# Mutations in a minibinder against a bacterial plasmid stabilization protein

The target was a bacterial plasmid stabilization protein.

Target sequence: MKIIISPRAEKELKKITKIDQIAIARKIRLIKESPVILNEEKLSGYKNIYRVRIGEYRIVYRRTVKEIYIVLIGHRKDIYRLVDQFFR

Starting binder sequence: QKLIEEIKKYFPGLSEETIKKIEELMNKDEEFKEYVEEIIKEAESLDDPEEKEDYAYLLKLIIIAALNQ

In silico complex, binder last:
């Protein structure tokens, strides 16, 4: 199973403090490697789109049997707006 | 330069073609190169293998993102 990161998620990740970048990276590894993801929430209205929390941040990703596509990384205050913009 | 060797240490299994692309990107993009150097430097300062693995995964993500640009 492969990991892909969107340009928007990369840009946002690079703006965040190193401590939070490390925490986010660890969470992404757990999403890839673990059969069970605690506090994963499926986003209604979107096929195979999920959200998890890590501190004040949210990671939005598409998960299939072949890949995990990190769609967005963002602060909890912005994540709903970013989801609406990305998915139109 | 030893930066490529450090990248291989934390991200094993990269093809020679991919290594060449990373080298080209580092030569063109000083900000990317400095970011990679910072992650490796911080990882090298750690004793805990689990903490080092977190830094290794961040490095993988940044390289994956950069190569998809």
């Amino acid at each position: 199973m492969k990991i892909i990161i969107s340009p928007r998620a990369e840009k946002e990740l690079k703006k965040i403090t190193k401590i939070d970048q490390i925490a986010i990276a660890r969470k992404i590894r757990l999403i890839k490697e673990s059969p069970v993801i605690l506090n994963e929430e499926k986003l209604s209205g979107y096929k195979n789109i999920y959200r998890v929390r890590i501190g004040e941040y949210r990671i939005v990703y598409r998960r299939t049997v072949k890949e995990i596509y990190i769609v967005l990384i963002g602060h909890r205050k912005d994540i709903y707006r970013l989801v609406d913009q990305f998915f139109r | 330069q030893k930066l490529i060797e450090e990248i291989k240490k934390y991200f094993p299994g990269l093809s020679e073609e991919t290594i060449k692309k990373i080298e080209e990107l580092m030569n063109k993009d000083e900000e990317f190169k400095e970011y990679v150097e910072e992650i490796i430097k911080e990882a090298e300062s750690l004793d805990d293998p689990e903490e080092k693995e977190d830094y290794a995964y961040l490095l993988k993500l940044i390289i994956i993102a950069a190569l998809n640009q």

All structures and binding changes described here were predicted by computation rather than observed in experiments.

## E38Y and L58K

Binder E38, on helix 3, formed a salt bridge with target K18, while L58, on helix 4, lay against target Q21, I22 and A25. Together, E38Y and L58K were predicted to be a large regression from the starting sequence, which remained the working design. No reliable bound arrangement emerged. Burying a lysine or losing the salt bridge could each have been responsible.

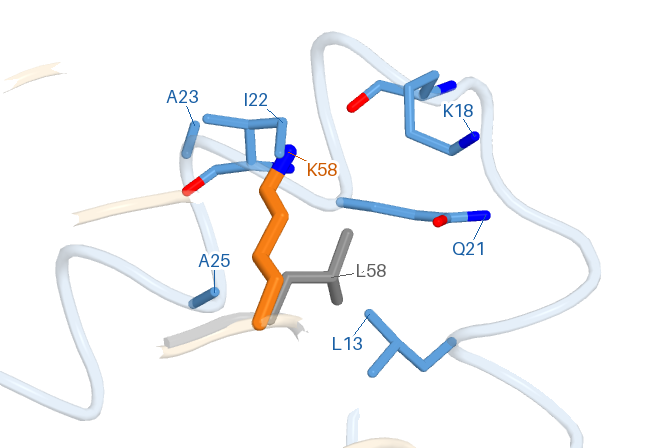
L58K laid onto the earlier design's pose near target Q21, I22 and A25, with the old side chain gray, the new one orange and target residues blue. These views use one predicted model apiece and draw its polar contacts as dashes; the text goes by what most predictions agree on, which may be fewer bonds.

## L61Y and I64L

On binder helix 4, L61 nestled among target I5, A25 and I28, and I64 grazed target I3. With L61Y and I64L, the modelled hold on the target was far looser, and the pair was discarded. The binder could not be placed with confidence. A bulky, polar tyrosine may have fitted the hydrophobic patch poorly, although its effect was not isolated.

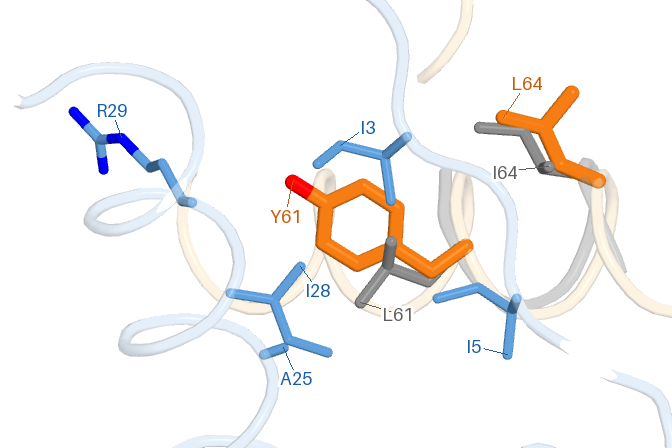
L61Y and I64L beside target I3, I5, A25 and I28.

## Y55L

Binder Y55, on helix 4, rested on target I22. When Y55L was introduced, predicted binding declined, so tyrosine was retained. The mutant's position on the target was uncertain, but leucine plausibly covered the isoleucine less well than a broad aromatic ring.

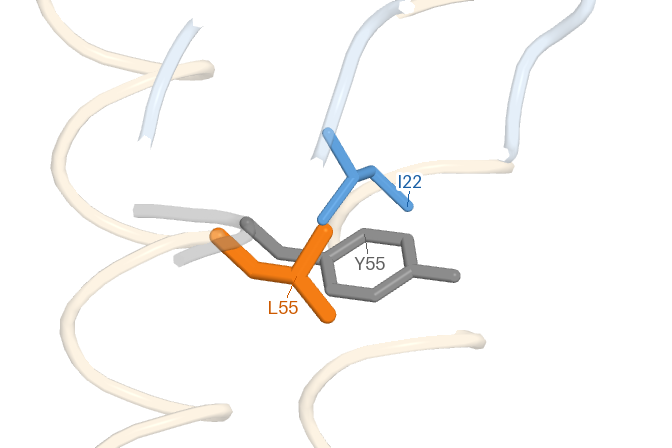
Y55L next to target I22.

## Y57E

Y57, on the same binder helix, leaned against target I28 and R29. Y57E was computed to be a severe regression from the working design and was dropped. No dependable complex was obtained. Although glutamate could in principle pair with the arginine, this site probably needed nonpolar surface to cover the isoleucine and the arginine's aliphatic stem.

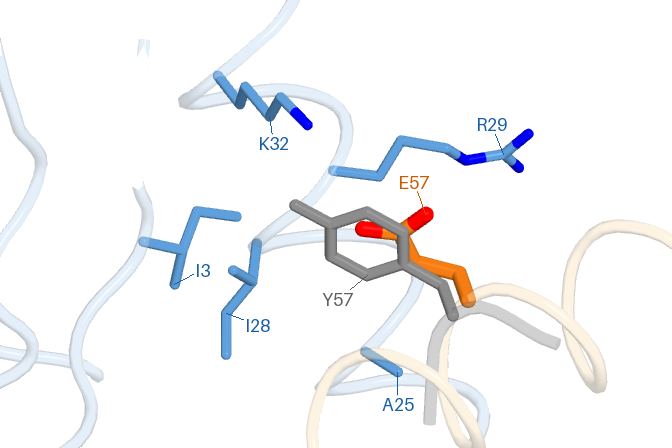
Y57E among target I3, A25, I28, R29 and K32.

## I64V and A66S

Near the end of binder helix 4, I64 and A66 only brushed target I3 and E10, respectively. I64V with A66S left the predicted hold about the same, and neither was carried forward. Binder V64 remained marginal, S66 hydrogen-bonded to target E10, and I62 settled against target K14. A hydrogen bond at the rim may have gained little over bonds to water.

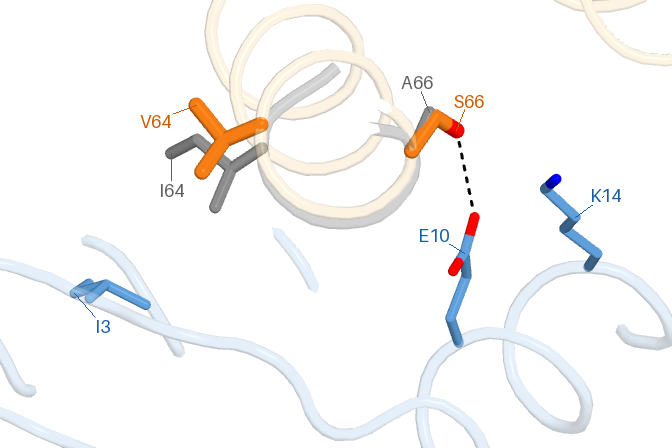
A66S and I64V with target I3, E10 and K14.

## E42W and E53W

Binder E42, on helix 3, formed a salt bridge with target K18, and E53, on helix 4, lay along target R29 and paired with its charge. When both became tryptophan, modelled binding fell sharply, and the glutamates were kept. The mutant had no well-defined placement. Exchanging complementary charges for bulky rings was a likely cause, though the loss could not be divided between the sites.

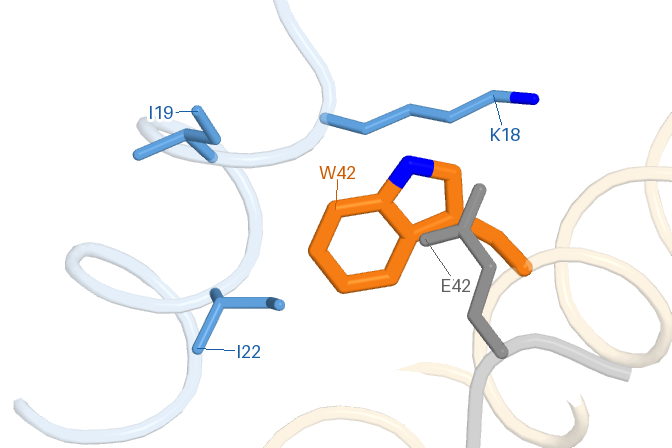
E42W near target K18, I19 and I22.

## D54W

Binder D54, on helix 4, contacted target I22 and R26 and made a salt bridge with target R29. D54W represented a large predicted regression and was rejected. Its bound geometry was unresolved. A small acid presumably suited the neighbouring arginines, whereas tryptophan removed the charge and may have crowded the target helix.

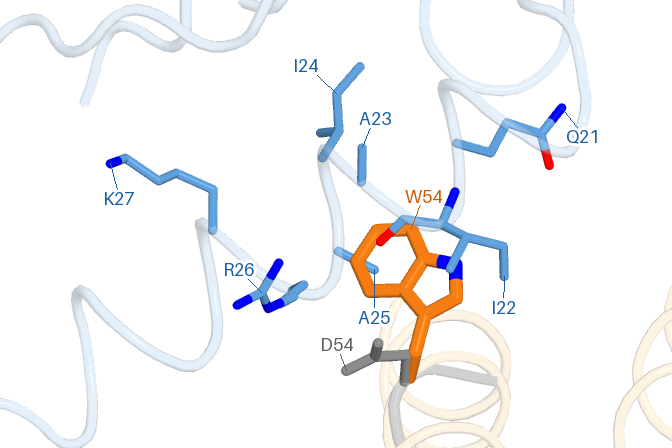
D54W laid onto the earlier design's pose beside target I22, A25 and R26.

## L58V

L58V shortened the binder side chain that met target Q21, I22 and A25. The computed hold became much looser, and leucine stayed. No trustworthy pose was found. Valine is hydrophobic but has less reach and is less favourable in helices. Taken with the earlier lysine mutant, this suggested a need for both the shape and the nonpolar character of leucine.

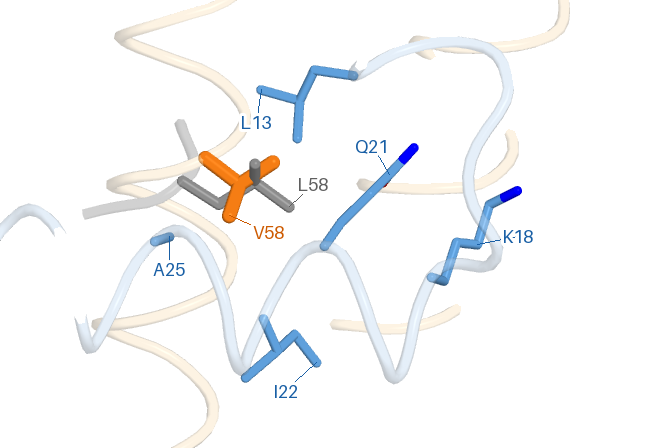
L58V surrounded by target L13, K18, Q21, I22 and A25.

## I62R

Binder I62, on helix 4, made glancing contact with target L13 and K14. When I62R entered the working design, expected binding weakened, and the mutation was set aside. The new contacts could not be assigned reliably, but a long, positive side chain may have been repelled by the target lysine.

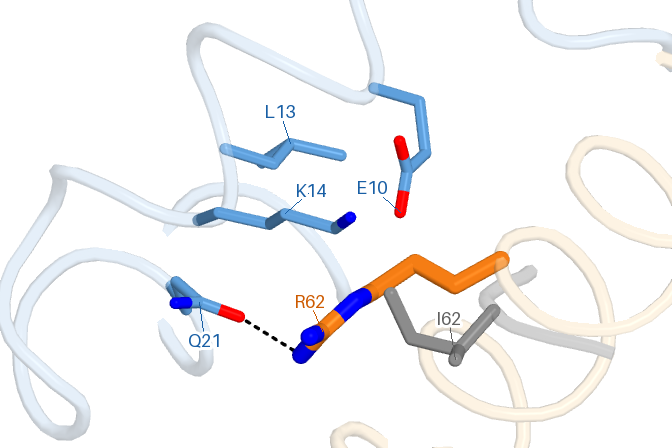
I62R near target E10, L13, K14 and Q21.

## I39T

Binder I39, on helix 3, scarcely reached target K18. I39T was a predicted improvement and became the working design. The threonine hydrogen-bonded to target K18, and binder A65 gained contact with target I5. A small hydroxyl-bearing residue probably offered the lysine's charged tip a better partner than a hydrocarbon did.

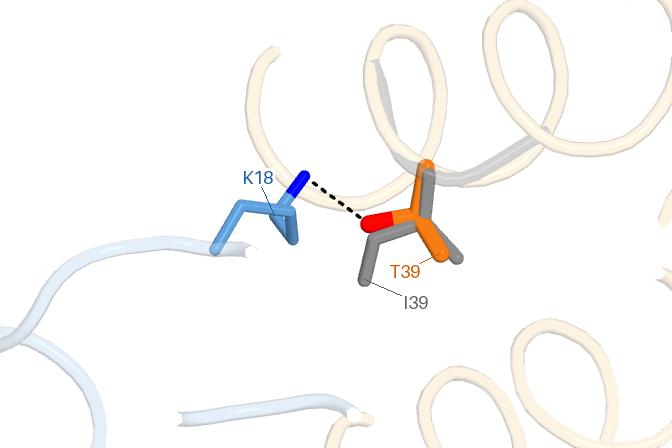
I39T beside target K18.

## E53F and I64N

In the new working design, binder E53 formed a salt bridge with target R29, and I64 skimmed target I3. E53F with I64N greatly loosened the modelled hold, and neither was adopted. The complex was too uncertain to interpret. Loss of the charge pair may have contributed, as may placing asparagine, a polar residue and poor helix former, beside a hydrophobic strand residue.

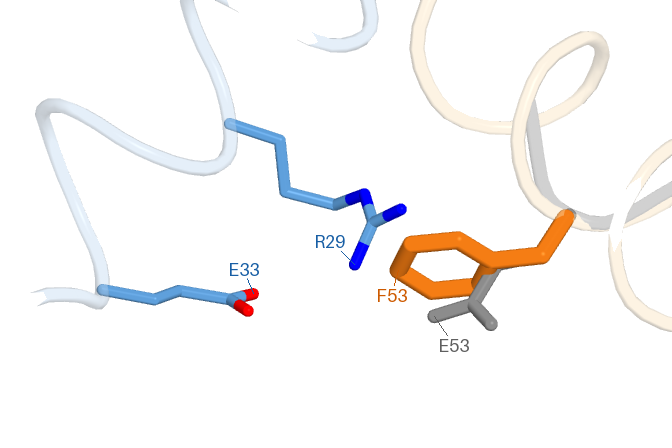
E53F laid onto the earlier design's pose near target R29 and E33.

## E42L

E42L removed the binder carboxylate that paired with target K18. Once it was introduced, predicted binding declined, so the working design was unchanged. Binder L42 and E38 both pressed against that lysine, while L58 lost contact with it. Nonpolar packing apparently did not compensate for the salt bridge.

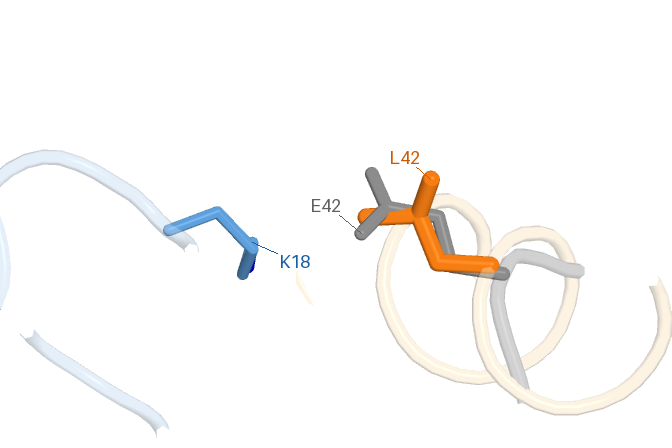
E42L next to target K18.

## E42F and E53D

Binder E42 and E53 formed salt bridges with target K18 and R29, respectively. E42F with E53D was a computed regression and was not retained. Binder F42 spread over target K18, I19 and I22, but D53 hardly reached target R29. Binder Y35, Y57 and L58 also lost packing against target Q21, I28 and K18, respectively. The added aromatic surface seemed insufficient to offset the lost charge pairs and packing.

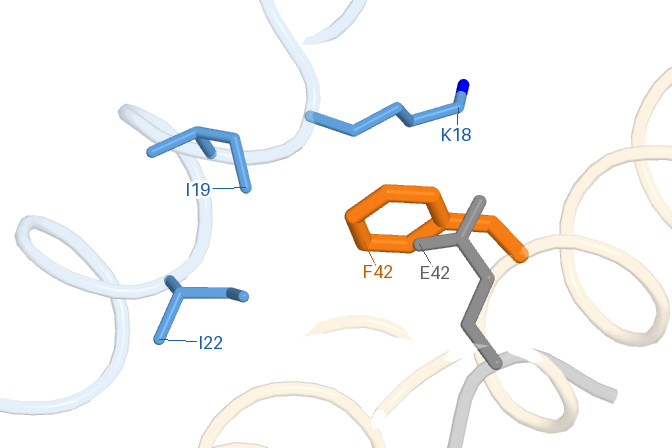
E42F with target K18, I19 and I22.

## A65V

Binder A65, late in helix 4, sat against target I5 and E10. A65V made the predicted hold far looser, and alanine was kept. No convincing bound structure resulted. The chains may have approached too closely here to admit a branched side chain.

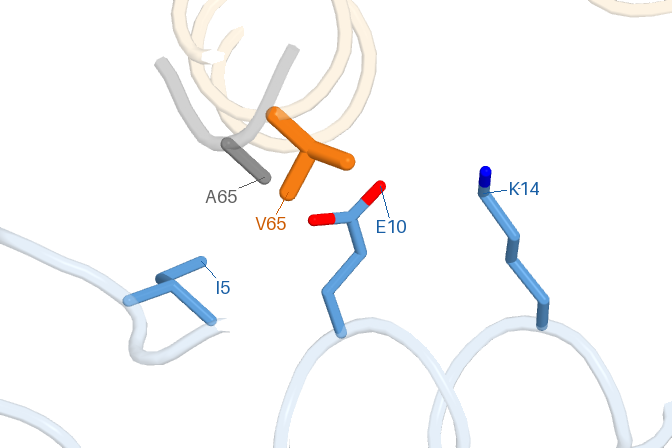
A65V beside target I5, E10 and K14.

## E51L

Binder E51, early in helix 4, had no persistent contact with the target. When E51L was introduced, modelled binding improved, and it joined I39T in the working design. Binder L51 touched target I22 only lightly, while Y55 gained packing against target K18. Leucine may have extended the hydrophobic edge of the interface, although so faint a contact explained the gain only in part.

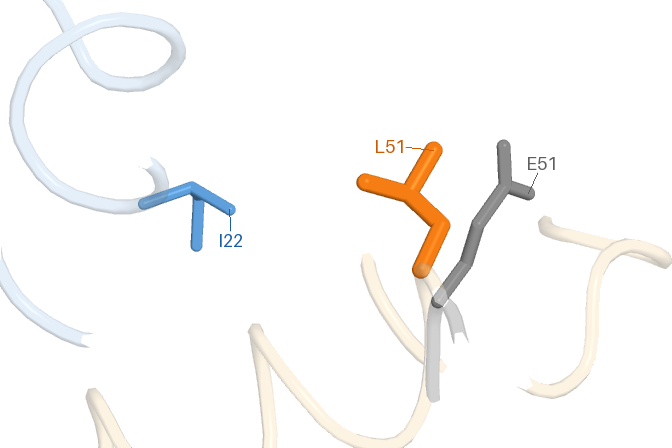
E51L near target I22.

## Y57M and I62V

Binder Y57 now lay across target I3, A25, I28 and R29, whereas I62 had no stable target partner. Y57M with I62V was a predicted improvement on the working design, and both were carried forward. Binder M57 kept the tyrosine's partners, and V62 grazed target E10 and K14.

Elsewhere, binder T39 and L58 gained packing against target K18 and L13, respectively, while binder D54, Y55 and L58 lost it against target I22, K18 and A25. Flexible methionine may have fitted the nonpolar surface in a way glutamate could not, but neither mutation was tested alone.

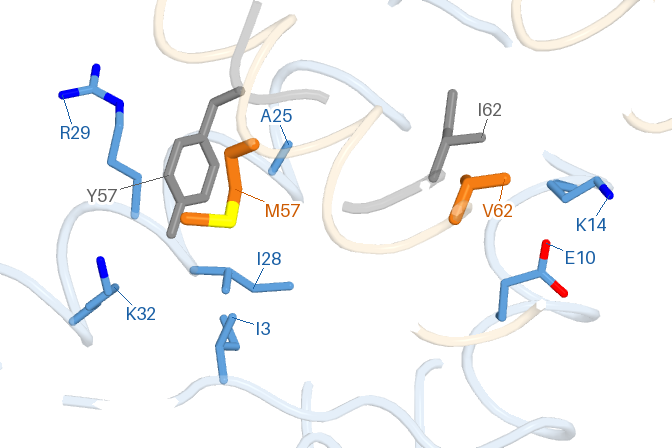
Y57M and I62V with target I3, E10, K14, A25, I28 and R29.

## A56I

Binder A56, on helix 4, made no lasting contact with the target. With A56I, the computed hold was much looser, and the mutation was discarded. The isoleucine did not engage the target either. Binder L61 gained contact with target A25, but Y35, T39 and M57 lost packing against target K14, K18 and I28, respectively. The added bulk may have acted indirectly by shifting the binder's helices.

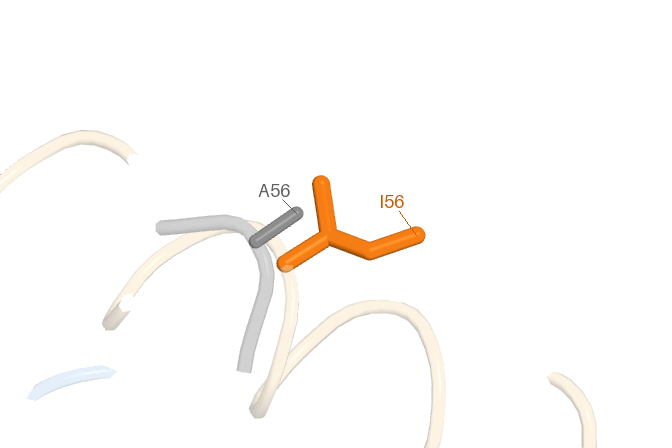
A56I, with no target residue close enough to be drawn.

## I19L and A56I

Neither binder I19, on helix 2, nor A56 touched the target consistently. When I19L and A56I were introduced together, predicted binding declined, and the working design stood. Neither new residue engaged the target, and binder Y35, T39 and M57 lost the same packing as with A56I alone. The milder decline suggested that I19L eased internal crowding, though the interface contacts did not explain the difference.

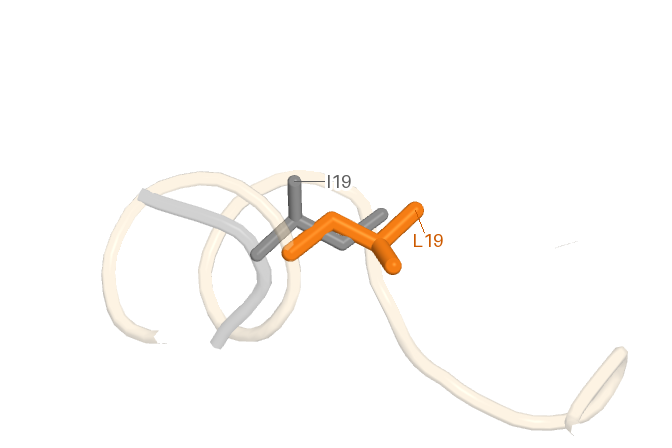
I19L in the binder, with no target residue close enough to be drawn.

## The final design and the target's preferences

The best design carried I39T, E51L, Y57M and I62V. It was predicted to bind far better than the starting design, with a confidently modelled interface.

Final binder sequence: QKLIEEIKKYFPGLSEETIKKIEELMNKDEEFKEYVEETIKEAESLDDPELKEDYAMLLKLVIIAALNQ

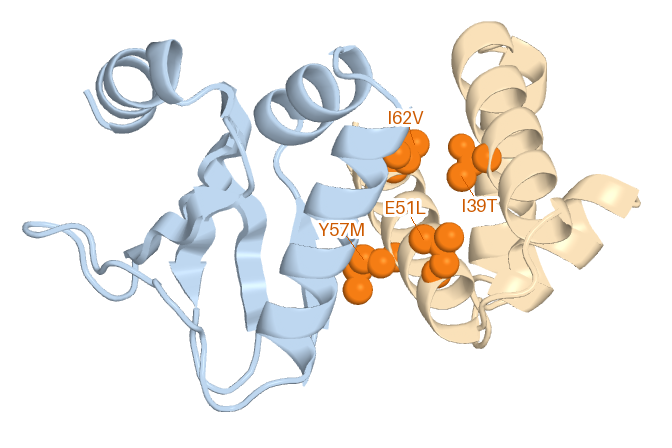
The whole final complex, with the target pale blue, the binder pale orange and side chains that differ from the start as orange spheres.

The predictions favoured a closely fitted hydrophobic face on binder helix 4. Binder M57 and L61 covered the target patch around I3 and I28, L58 lay among target L13, K18, Q21 and I22, and Y55 rested on target I22. The preferred residues were an aromatic at 55, a large uncharged side chain at 57, leucine at 51 and 58, and a small alanine at 65, against target E10. Support for leucine at 61 and valine at 62 came only from paired mutations.

Around this face, the predictions favoured polar partners for the target's basic residues. Target K18 was best met by a hydroxyl at binder position 39 and a glutamate at 42, and target R26 and R29 by aspartate at 54. Binder E53 also lay against target R29, and Y35 contacted target K14 and Q21, though neither was mutated alone.

The changes to avoid, on these predictions, were hydrophobic replacements for the binder's acids at 42 and 54, a negative charge at 57, a positive charge at 62 and probably 58, a shorter side chain at 58, and extra branched bulk at 56 or 65.